The target is a DUF4327 domain-containing protein from Oscillatoriales.

Target sequence: MSQQVIHQMEKLQRQVHSLVKSDLIKPTDSLWKIAFLYGAEWEYWKRELLEFGFSMQDPISELLAVEGWDED

Starting nanobody, numbered sequentially along the chain: QVQLQESGGGLVQPGGSLRLSCAASGSIFSIEAMGWYRQAPGKQREQVATIFDSGATLYADSVKGRFTISRDNAKNTVYLQMNSLKPEDTAVYYCNALIIDLGGGYLISWGQGTQVTVSS

Predicted starting complex, target first:
Amino acid sequence: MSQQVIHQMEKLQRQVHSLVKSDLIKPTDSLWKIAFLYGAEWEYWKRELLEFGFSMQDPISELLAVEGWDED
Amino acid sequence: QVQLQESGGGLVQPGGSLRLSCAASGSIFSIEAMGWYRQAPGKQREQVATIFDSGATLYADSVKGRFTISRDNAKNTVYLQMNSLKPEDTAVYYCNALIIDLGGGYLISWGQGTQVTVSS
């Protein structure tokens, strides 16, 4: 697991947290809403999410619940 | 199968206004979000405005106060009212949507684009 991938996923998590806090999206929405917001880059983020074991139907709250992306 | 069709583009003078429309048709159970992107020659496609099923909106900083996104749920249509147009708004404008089809599947659909030209 590369440190670069872990840092990018933390950036995504922070952006998604901000969108939820602003009431633009809900924690119960599927990860498909994240893919939509990233537009042309969504194939990249979909691949990263799948590699970390997510399904696109998973709720956003599952992404937000991850406490760390780096090696312990 | 879902299709998005943009309309309303054209040539306009600086300071003028245009209203873009985008109608979604096909096998649609619900539309979770709709939005507008634009791409100017030699530049990357950029987000302009998004409207969610909640009614919440998100705008690019460059268009805040000048552009307004709205939707007509009965017609599955999104609009972009563009006021106080500037030459830098010249681009091809693309509509997109996050759709749940009648089979329960998720898809992201894009329109073919409509040209907006603001000439000084």
């Amino acid at each position: 697991m590369s440190q670069q991938v872990i840092h990018q996923m933390e950036k995504l998590q922070r952006q998604v947290h901000s969108l939820v806090k602003s009431d633009l999206i809900k924690p119960t929405d599927s990860l498909w809403k994240i893919a939509f917001l990233y537009g042309a880059e969504w194939e990249y983020w979909k691949r990263e999410l799948l590699e970390f074991g997510f399904s696109m139907q998973d709720p956003i709250s599952e992404l937000l619940a991850v406490e760390g992306w780096d090696e312990d | 199968q879902v299709q998005l069709q943009e309309s309303g583009g054209g040539l306009v003078q600086p300071g003028g206004s245009l209203r873009l429309s985008c109608a979604a048709s096909g096998s649609i159970f619900s539309i979770e979000a709709m939005g507008w992107y634009r791409q100017a020659p030699g530049k990357q496609r950029e987000q302009v405005a998004t409207i969610f099923d909640s009614g919440a909106t998100l705008y690019a900083d460059s268009v805040k106060g000048r552009f307004t996104i709205s939707r007509d749920n009965a017609k599955n249509t999104v609009y972009l009212q563009m006021n106080s147009l500037k030459p830098e708004d010249t681009a091809v404008y693309y509509c997109n949507a996050l759709i749940i089809d009648l089979g329960g599947g998720y898809l992201i659909s894009w329109g073919q684009g409509t040209q907006v030209t603001v000439s000084s």

All structures here are computer models, and every effect on binding is predicted from them rather than measured.

What happens when L98, in the binder's CDR3, becomes aspartate? L98D is predicted to impair binding severely. The leucine rests against W32, K33 and F36 on a target helix, whereas the variant cannot be placed on the target with confidence. Aspartate might seem a good partner for K33, but it also brings a charge beside two aromatic rings. Shedding its water there is probably costly, and the leucine's nonpolar contact is lost as well. The starting design remains the incumbent, the design to beat.

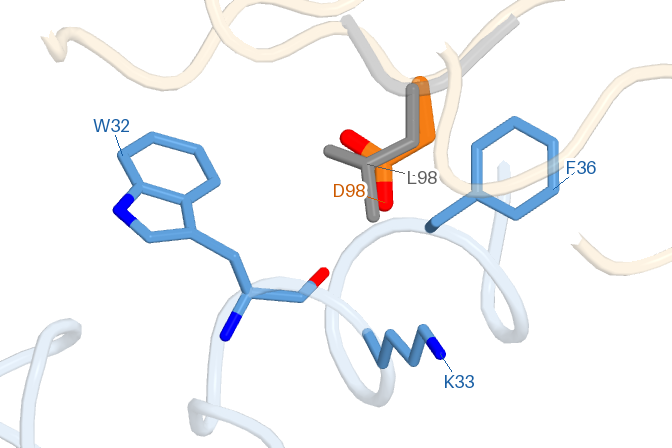
L98D laid onto the earlier design's pose, with the old side chain in gray, the new one in orange and target residues W32, K33 and F36 in blue. Each close-up shows one of several predicted models, with close polar atoms joined by dashes; the text follows the consensus of the predictions, so the two can differ.

How does the binder fare with A56S in CDR2 and G104D, Y106V and I108V in CDR3? This variant underperforms in silico. In the incumbent, A56 touches the target's L24, Y106 lies against its S30 and W32, and I108 meets its W32, A35 and F36, while G104 has no lasting contact. No reliable arrangement emerges for the variant. The two valines may be too short to cover the helix, but four simultaneous replacements leave the cause open, and none is kept.

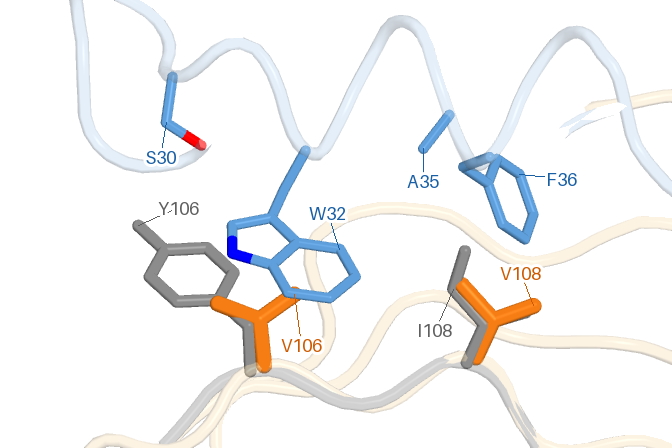
I108V and Y106V laid onto the earlier design's pose, near target residues S30, W32, A35 and F36.

What about T50V and L58F in CDR2, together with Y106F and I108G in CDR3? Predicted affinity decreases, and the incumbent stays. Beforehand, T50 only grazes the target's F36 and L58 has no consistent partner; afterwards, the position of the whole binder is uncertain. Y106F removes just a hydroxyl, while I108G removes an entire side chain from the target's W32, A35 and F36. That makes the glycine a plausible suspect, though this variant does not test it separately.

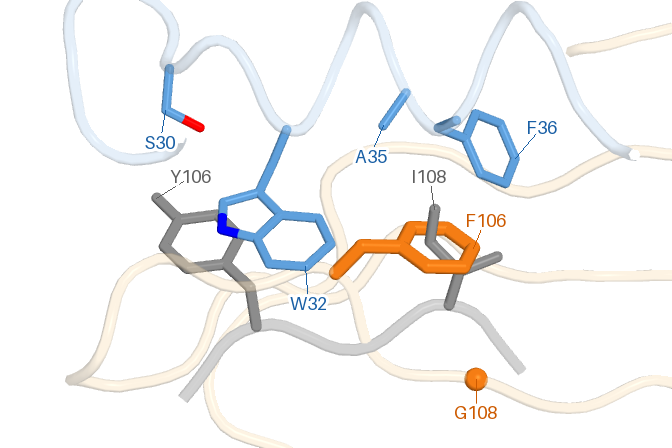
Y106F and I108G laid onto the earlier design's pose, near target residues S30, W32, A35 and F36.

Does T50I, alone in CDR2, make a difference? It is predicted to improve binding. Where threonine only brushes the target's F36, isoleucine sits properly against the ring. Both side chains branch at the beta carbon, but isoleucine has no hydroxyl and reaches one carbon farther. It probably fills a gap beside F36 with the kind of nonpolar surface a phenyl ring favors. T50I is carried forward in the new incumbent.

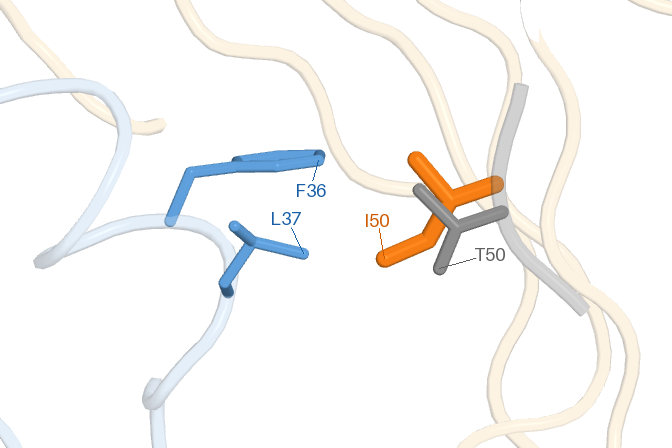
T50I beside target residues F36 and L37.

What follows from combining A33V and G35F in CDR1, D53S in CDR2 and Y106G in CDR3? Predicted binding is much weaker, and the modelling settles on no dependable complex. The binder's A33 and G35 lie close to the target's F36, so larger side chains could crowd that ring. D53S gives up a salt bridge to the target's K33, and Y106G strips away the ring that meets its W32. Any of these could contribute, and the whole set is dropped.

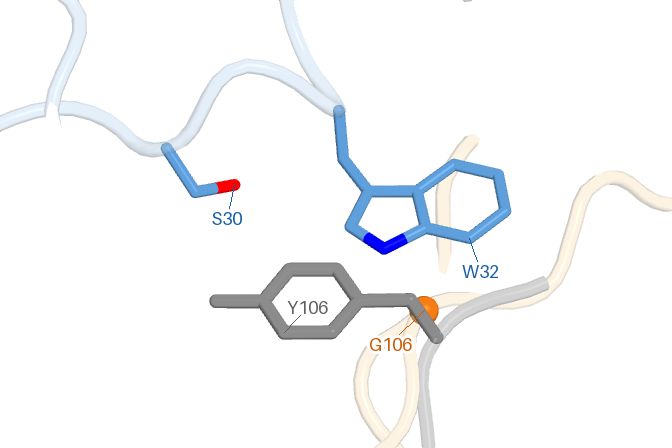
Y106G laid onto the earlier design's pose, near target residues S30 and W32.

Does it matter if I108 in CDR3 is exchanged for its isomer, leucine? I108L is predicted to bind worse. In the incumbent, the isoleucine contacts the target's A35 and F36. Leucine keeps both and adds W32 and W42, and the binder's framework residue Y37 gains a hydrogen bond to the backbone of the target's F36. These contacts do not explain the decline. The beta-branched shape may fit better here, and a longer list of neighbors need not mean a better interface. I108 stays.

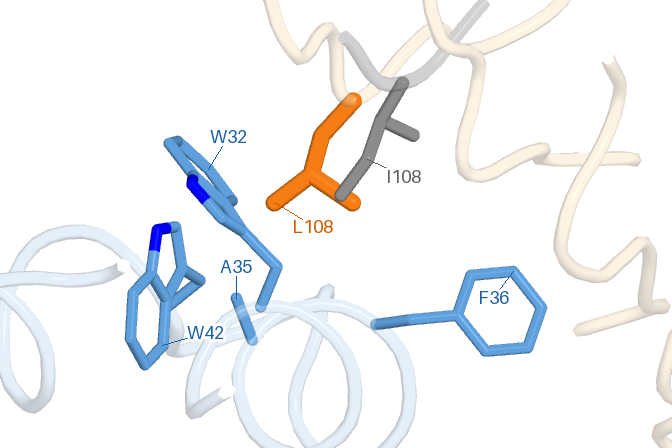
I108L among target residues W32, A35, F36 and W42.

How do G35A in CDR1, F52K and L58V in CDR2, and Y106L in CDR3 work out together? The variant underperforms by a wide margin in silico, with no trustworthy placement on the target. The incumbent's F52 spreads across the target's L24, I25, K33 and L37. Lysine would put a positive charge into this largely nonpolar patch, next to another lysine. The other replacements alter residues beside the target's F36, L24 and W32, however, so F52K cannot be singled out. The incumbent is unchanged.

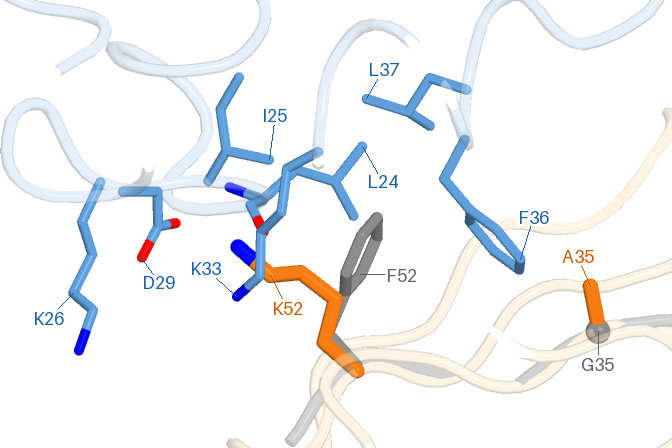
F52K and G35A laid onto the earlier design's pose, with target residues including L24, I25, K33, F36 and L37.

What does the much larger tryptophan do in place of A56 in CDR2? A56W leaves predicted affinity about where it was. Alanine touches only the target's L24, while tryptophan extends to L19, I25 and L37 as well. At the same time, the binder's F52 loses the target's I25, and I108 loses its A35. There is evidently room in the model for a large ring, but its new contacts may simply be offset by those given up elsewhere. Alanine is retained.

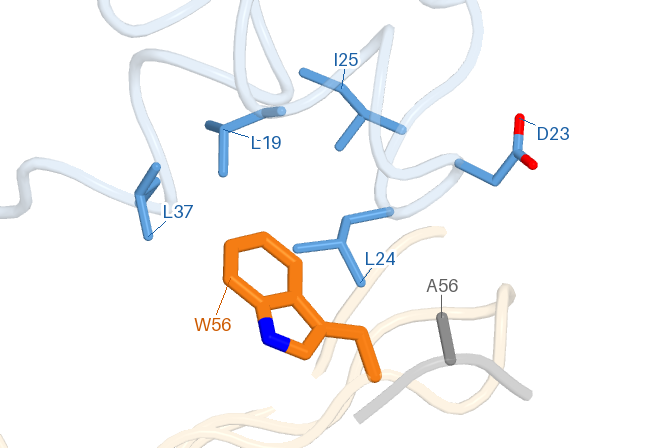
A56W with target residues L19, D23, L24, I25 and L37.

And if F29 in CDR1 becomes serine? With F29S, predicted binding is essentially unchanged. Neither the phenylalanine nor the serine makes a sustained contact with the target. Even a drastic change in size and polarity can apparently pass unnoticed when it lies outside the contact surface. The incumbent keeps F29.

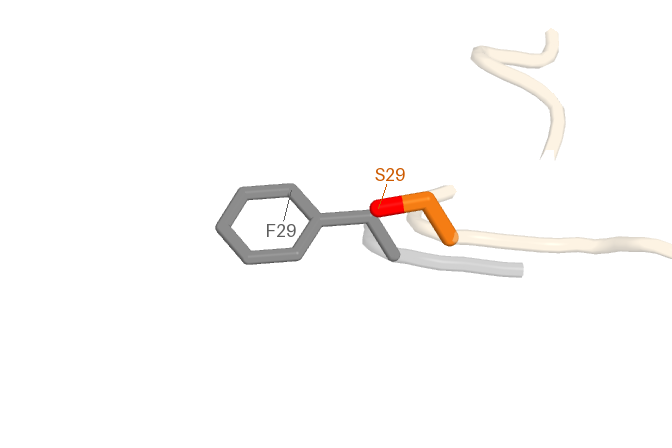
F29S, with no target residue close enough to be drawn.

What does Y106L in CDR3 do by itself? Predicted affinity decreases sharply. Tyrosine lies against the target's W32, and with leucine the binder no longer has a well-defined position. Leucine is hydrophobic too, so that property alone seems insufficient: the site may need a flat ring, a polar group or both. This replacement could also account for much of the loss in the earlier combination that contained it. It is discarded.

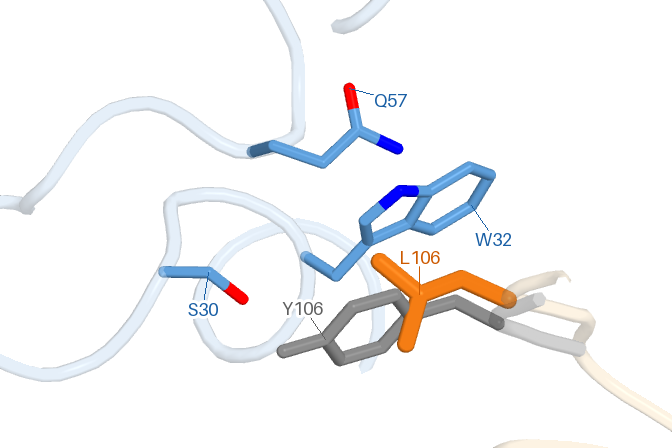
Y106L near target residues S30, W32 and Q57.

Where do E32T and G35Y in CDR1, with F52M and L58F in CDR2, leave the design? They are predicted to impair binding greatly, and the resulting complex is too uncertain to read. In the incumbent, E32 and G35 only skim the target's K33 and F36, respectively, while F52 and L58 share its L24. Tyrosine may not fit where glycine was, and flexible methionine may cover the patch less well than phenylalanine. Every variant that enlarges the binder's G35 has fared badly, but always with other replacements present. None of these four is adopted.

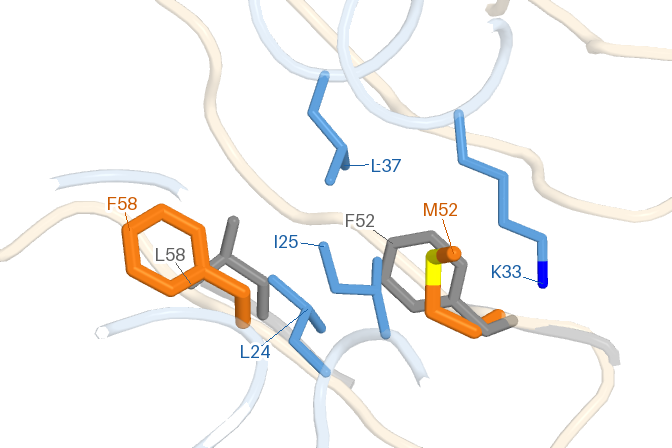
F52M and L58F near target residues L24, I25, K33 and L37.

How does histidine compare with tyrosine at position 106 of CDR3? Y106H outperforms the incumbent in silico. Both residues lie against the target's W32, so the contacts alone do not account for the gain. Histidine offers a smaller flat ring with nitrogens capable of hydrogen bonding. Set beside the leucine result, this suggests that a compact, polar aromatic suits the site. Y106H joins T50I in the incumbent.

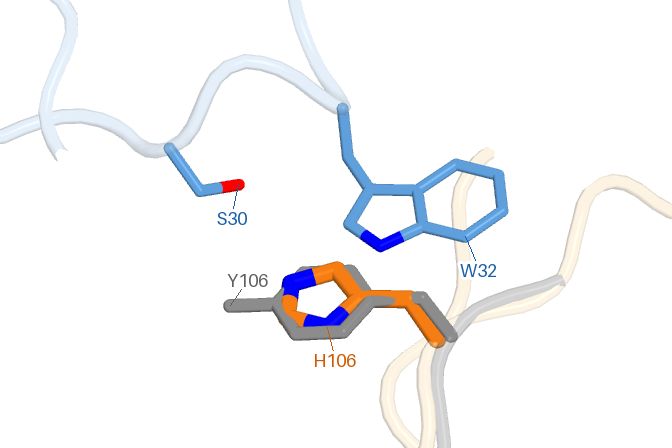
Y106H beside target residues S30 and W32.

Is there any effect from placing arginine at the binder's S30, in CDR1? S30R is predicted to bind about as well as the incumbent. Serine has no stable partner on the target, and arginine finds none despite its length. The added charge probably remains in solvent, so the outcome says little about the target's preference for charge. The incumbent stands.

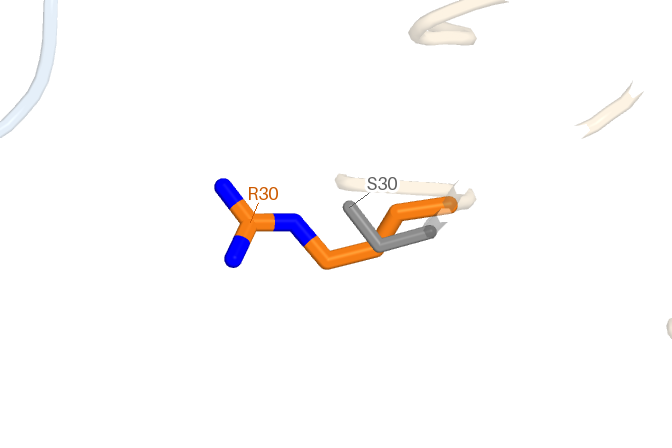
S30R, with no target residue near enough to be shown.

What comes of I50T and A56S in CDR2, along with H106Y and L107F in CDR3? Predicted binding is far weaker. Isoleucine 50 contacts the target's F36 and L37 in the incumbent, but threonine reaches only F36. Position 106 still meets the target's W32, position 107 stays out of contact, and the binder's L58 loses the target's L24.

There are gains as well. S56 keeps the target's L24 and hydrogen bonds to the backbone of its D23, while the binder's Y37 touches the target's G39 and bonds to the backbone of its F36 and L37. Yet the variant undoes both earlier improvements, which plausibly explains much of the drop, and the extra hydrogen bonds do not make up the difference. It is set aside.

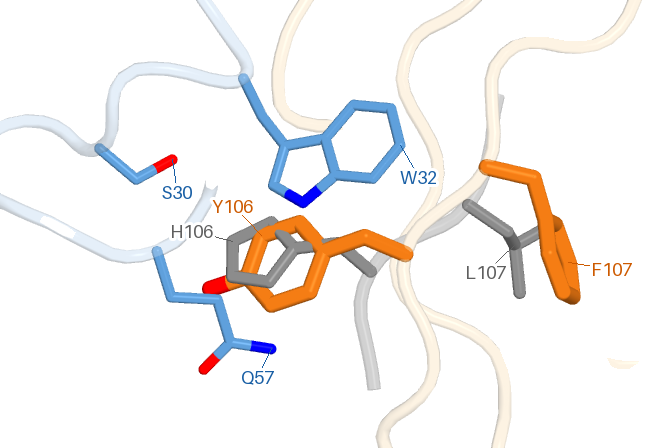
H106Y and L107F with target residues S30, W32 and Q57.

What does tyrosine bring in place of the binder's T57, in CDR2? T57Y has no appreciable effect on predicted affinity. Threonine makes only glancing contact with the target's L24, and tyrosine does the same. The side chain probably points away from the target, where added bulk covers little. Threonine remains.

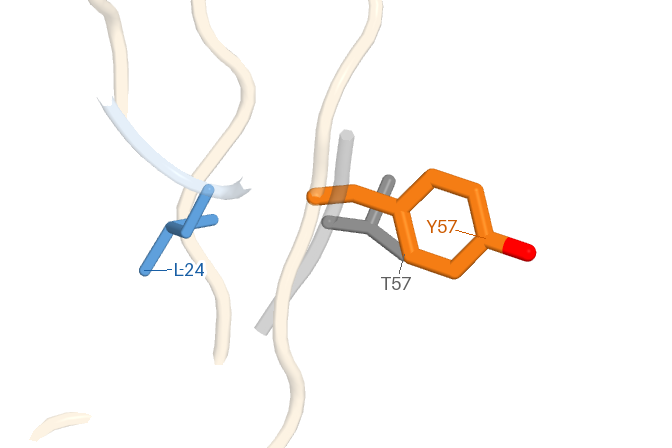
T57Y near target residue L24.

And what of arginine one position along, at L58? L58R is predicted to bind better. Leucine contacts the target's L24, whereas arginine contacts both L24 and L37. No salt bridge appears, so the benefit may come from reach: arginine's long hydrocarbon stem can lie along nonpolar residues while its charged tip stays in water. L58R becomes part of the incumbent.

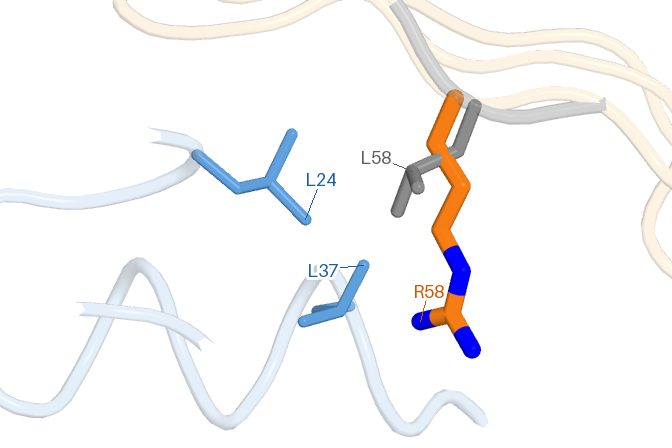
L58R beside target residues L24 and L37.

What happens when F29S, S30R and M34Y in CDR1 are combined with G105S in CDR3? Predicted affinity increases. Binder positions 29, 30 and 105 have no persistent target contact before or after, and position 34 only grazes the target's F36 as either methionine or tyrosine. The contacts therefore offer no explanation. F29S and S30R were each neutral on earlier incumbents, which might point to M34Y or G105S, perhaps through an effect on loop shape, but neither is tested alone. All four are carried forward.

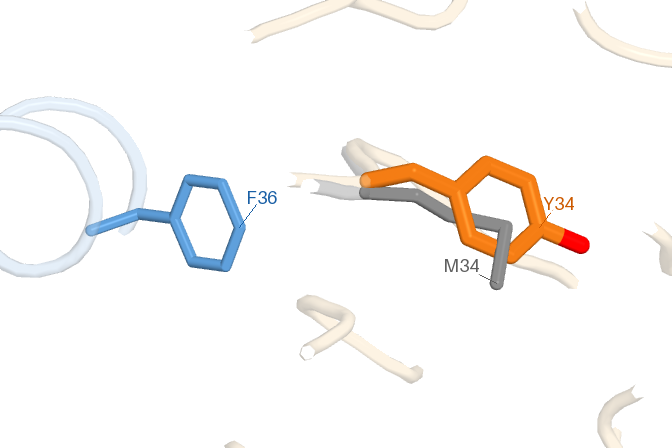
M34Y near target residue F36.

That variant is the best design overall, carrying F29S, S30R, M34Y, T50I, L58R, G105S and Y106H: QVQLQESGGGLVQPGGSLRLSCAASGSISRIEAYGWYRQAPGKQREQVAIIFDSGATRYADSVKGRFTISRDNAKNTVYLQMNSLKPEDTAVYYCNALIIDLGGSHLISWGQGTQVTVSS

Its predicted binding is much stronger than that of the starting nanobody, although confidence in the modelled interface is only moderate. In this model, H106 also hydrogen bonds to the target's Q57, and the binder's framework residue Q47 bonds to the backbone of the target's L37. R58 retains the target's L24 but not L37, so that extra contact is tentative.

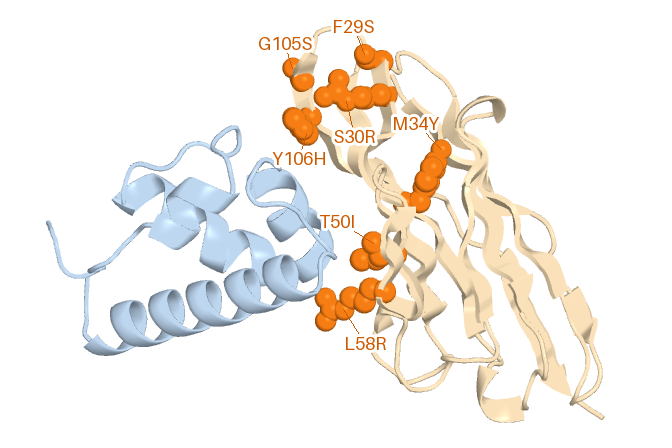
The whole final complex, with the target in pale blue, the binder in pale orange and the side chains that differ from the start as orange spheres.

What, then, does this target want from a binder? The predictions favor close, mostly nonpolar coverage of its helical W32, K33, F36 and L37 and its loop residues L24 and I25. The target's F36 is central, surrounded by the binder's A33, I50, N96, L98 and I108. Here the models prefer isoleucine to threonine at 50, leucine to aspartate at 98, and isoleucine to leucine at 108. Against the target's W32, they favor a polar ring at 106, with histidine ahead of tyrosine, and beside its L24 they favor the long arginine at 58. The binder's F52, spanning the nonpolar patch, and D53, paired with the target's K33, look worth keeping, though neither is changed in isolation.

The predictions argue against a negative charge at binder position 98, against leucine at 106 and, less certainly, against enlarging G35. Extra bulk at 56 or 57 brings no predicted gain, and additional contacts or hydrogen bonds are no guarantee of a better modelled fit.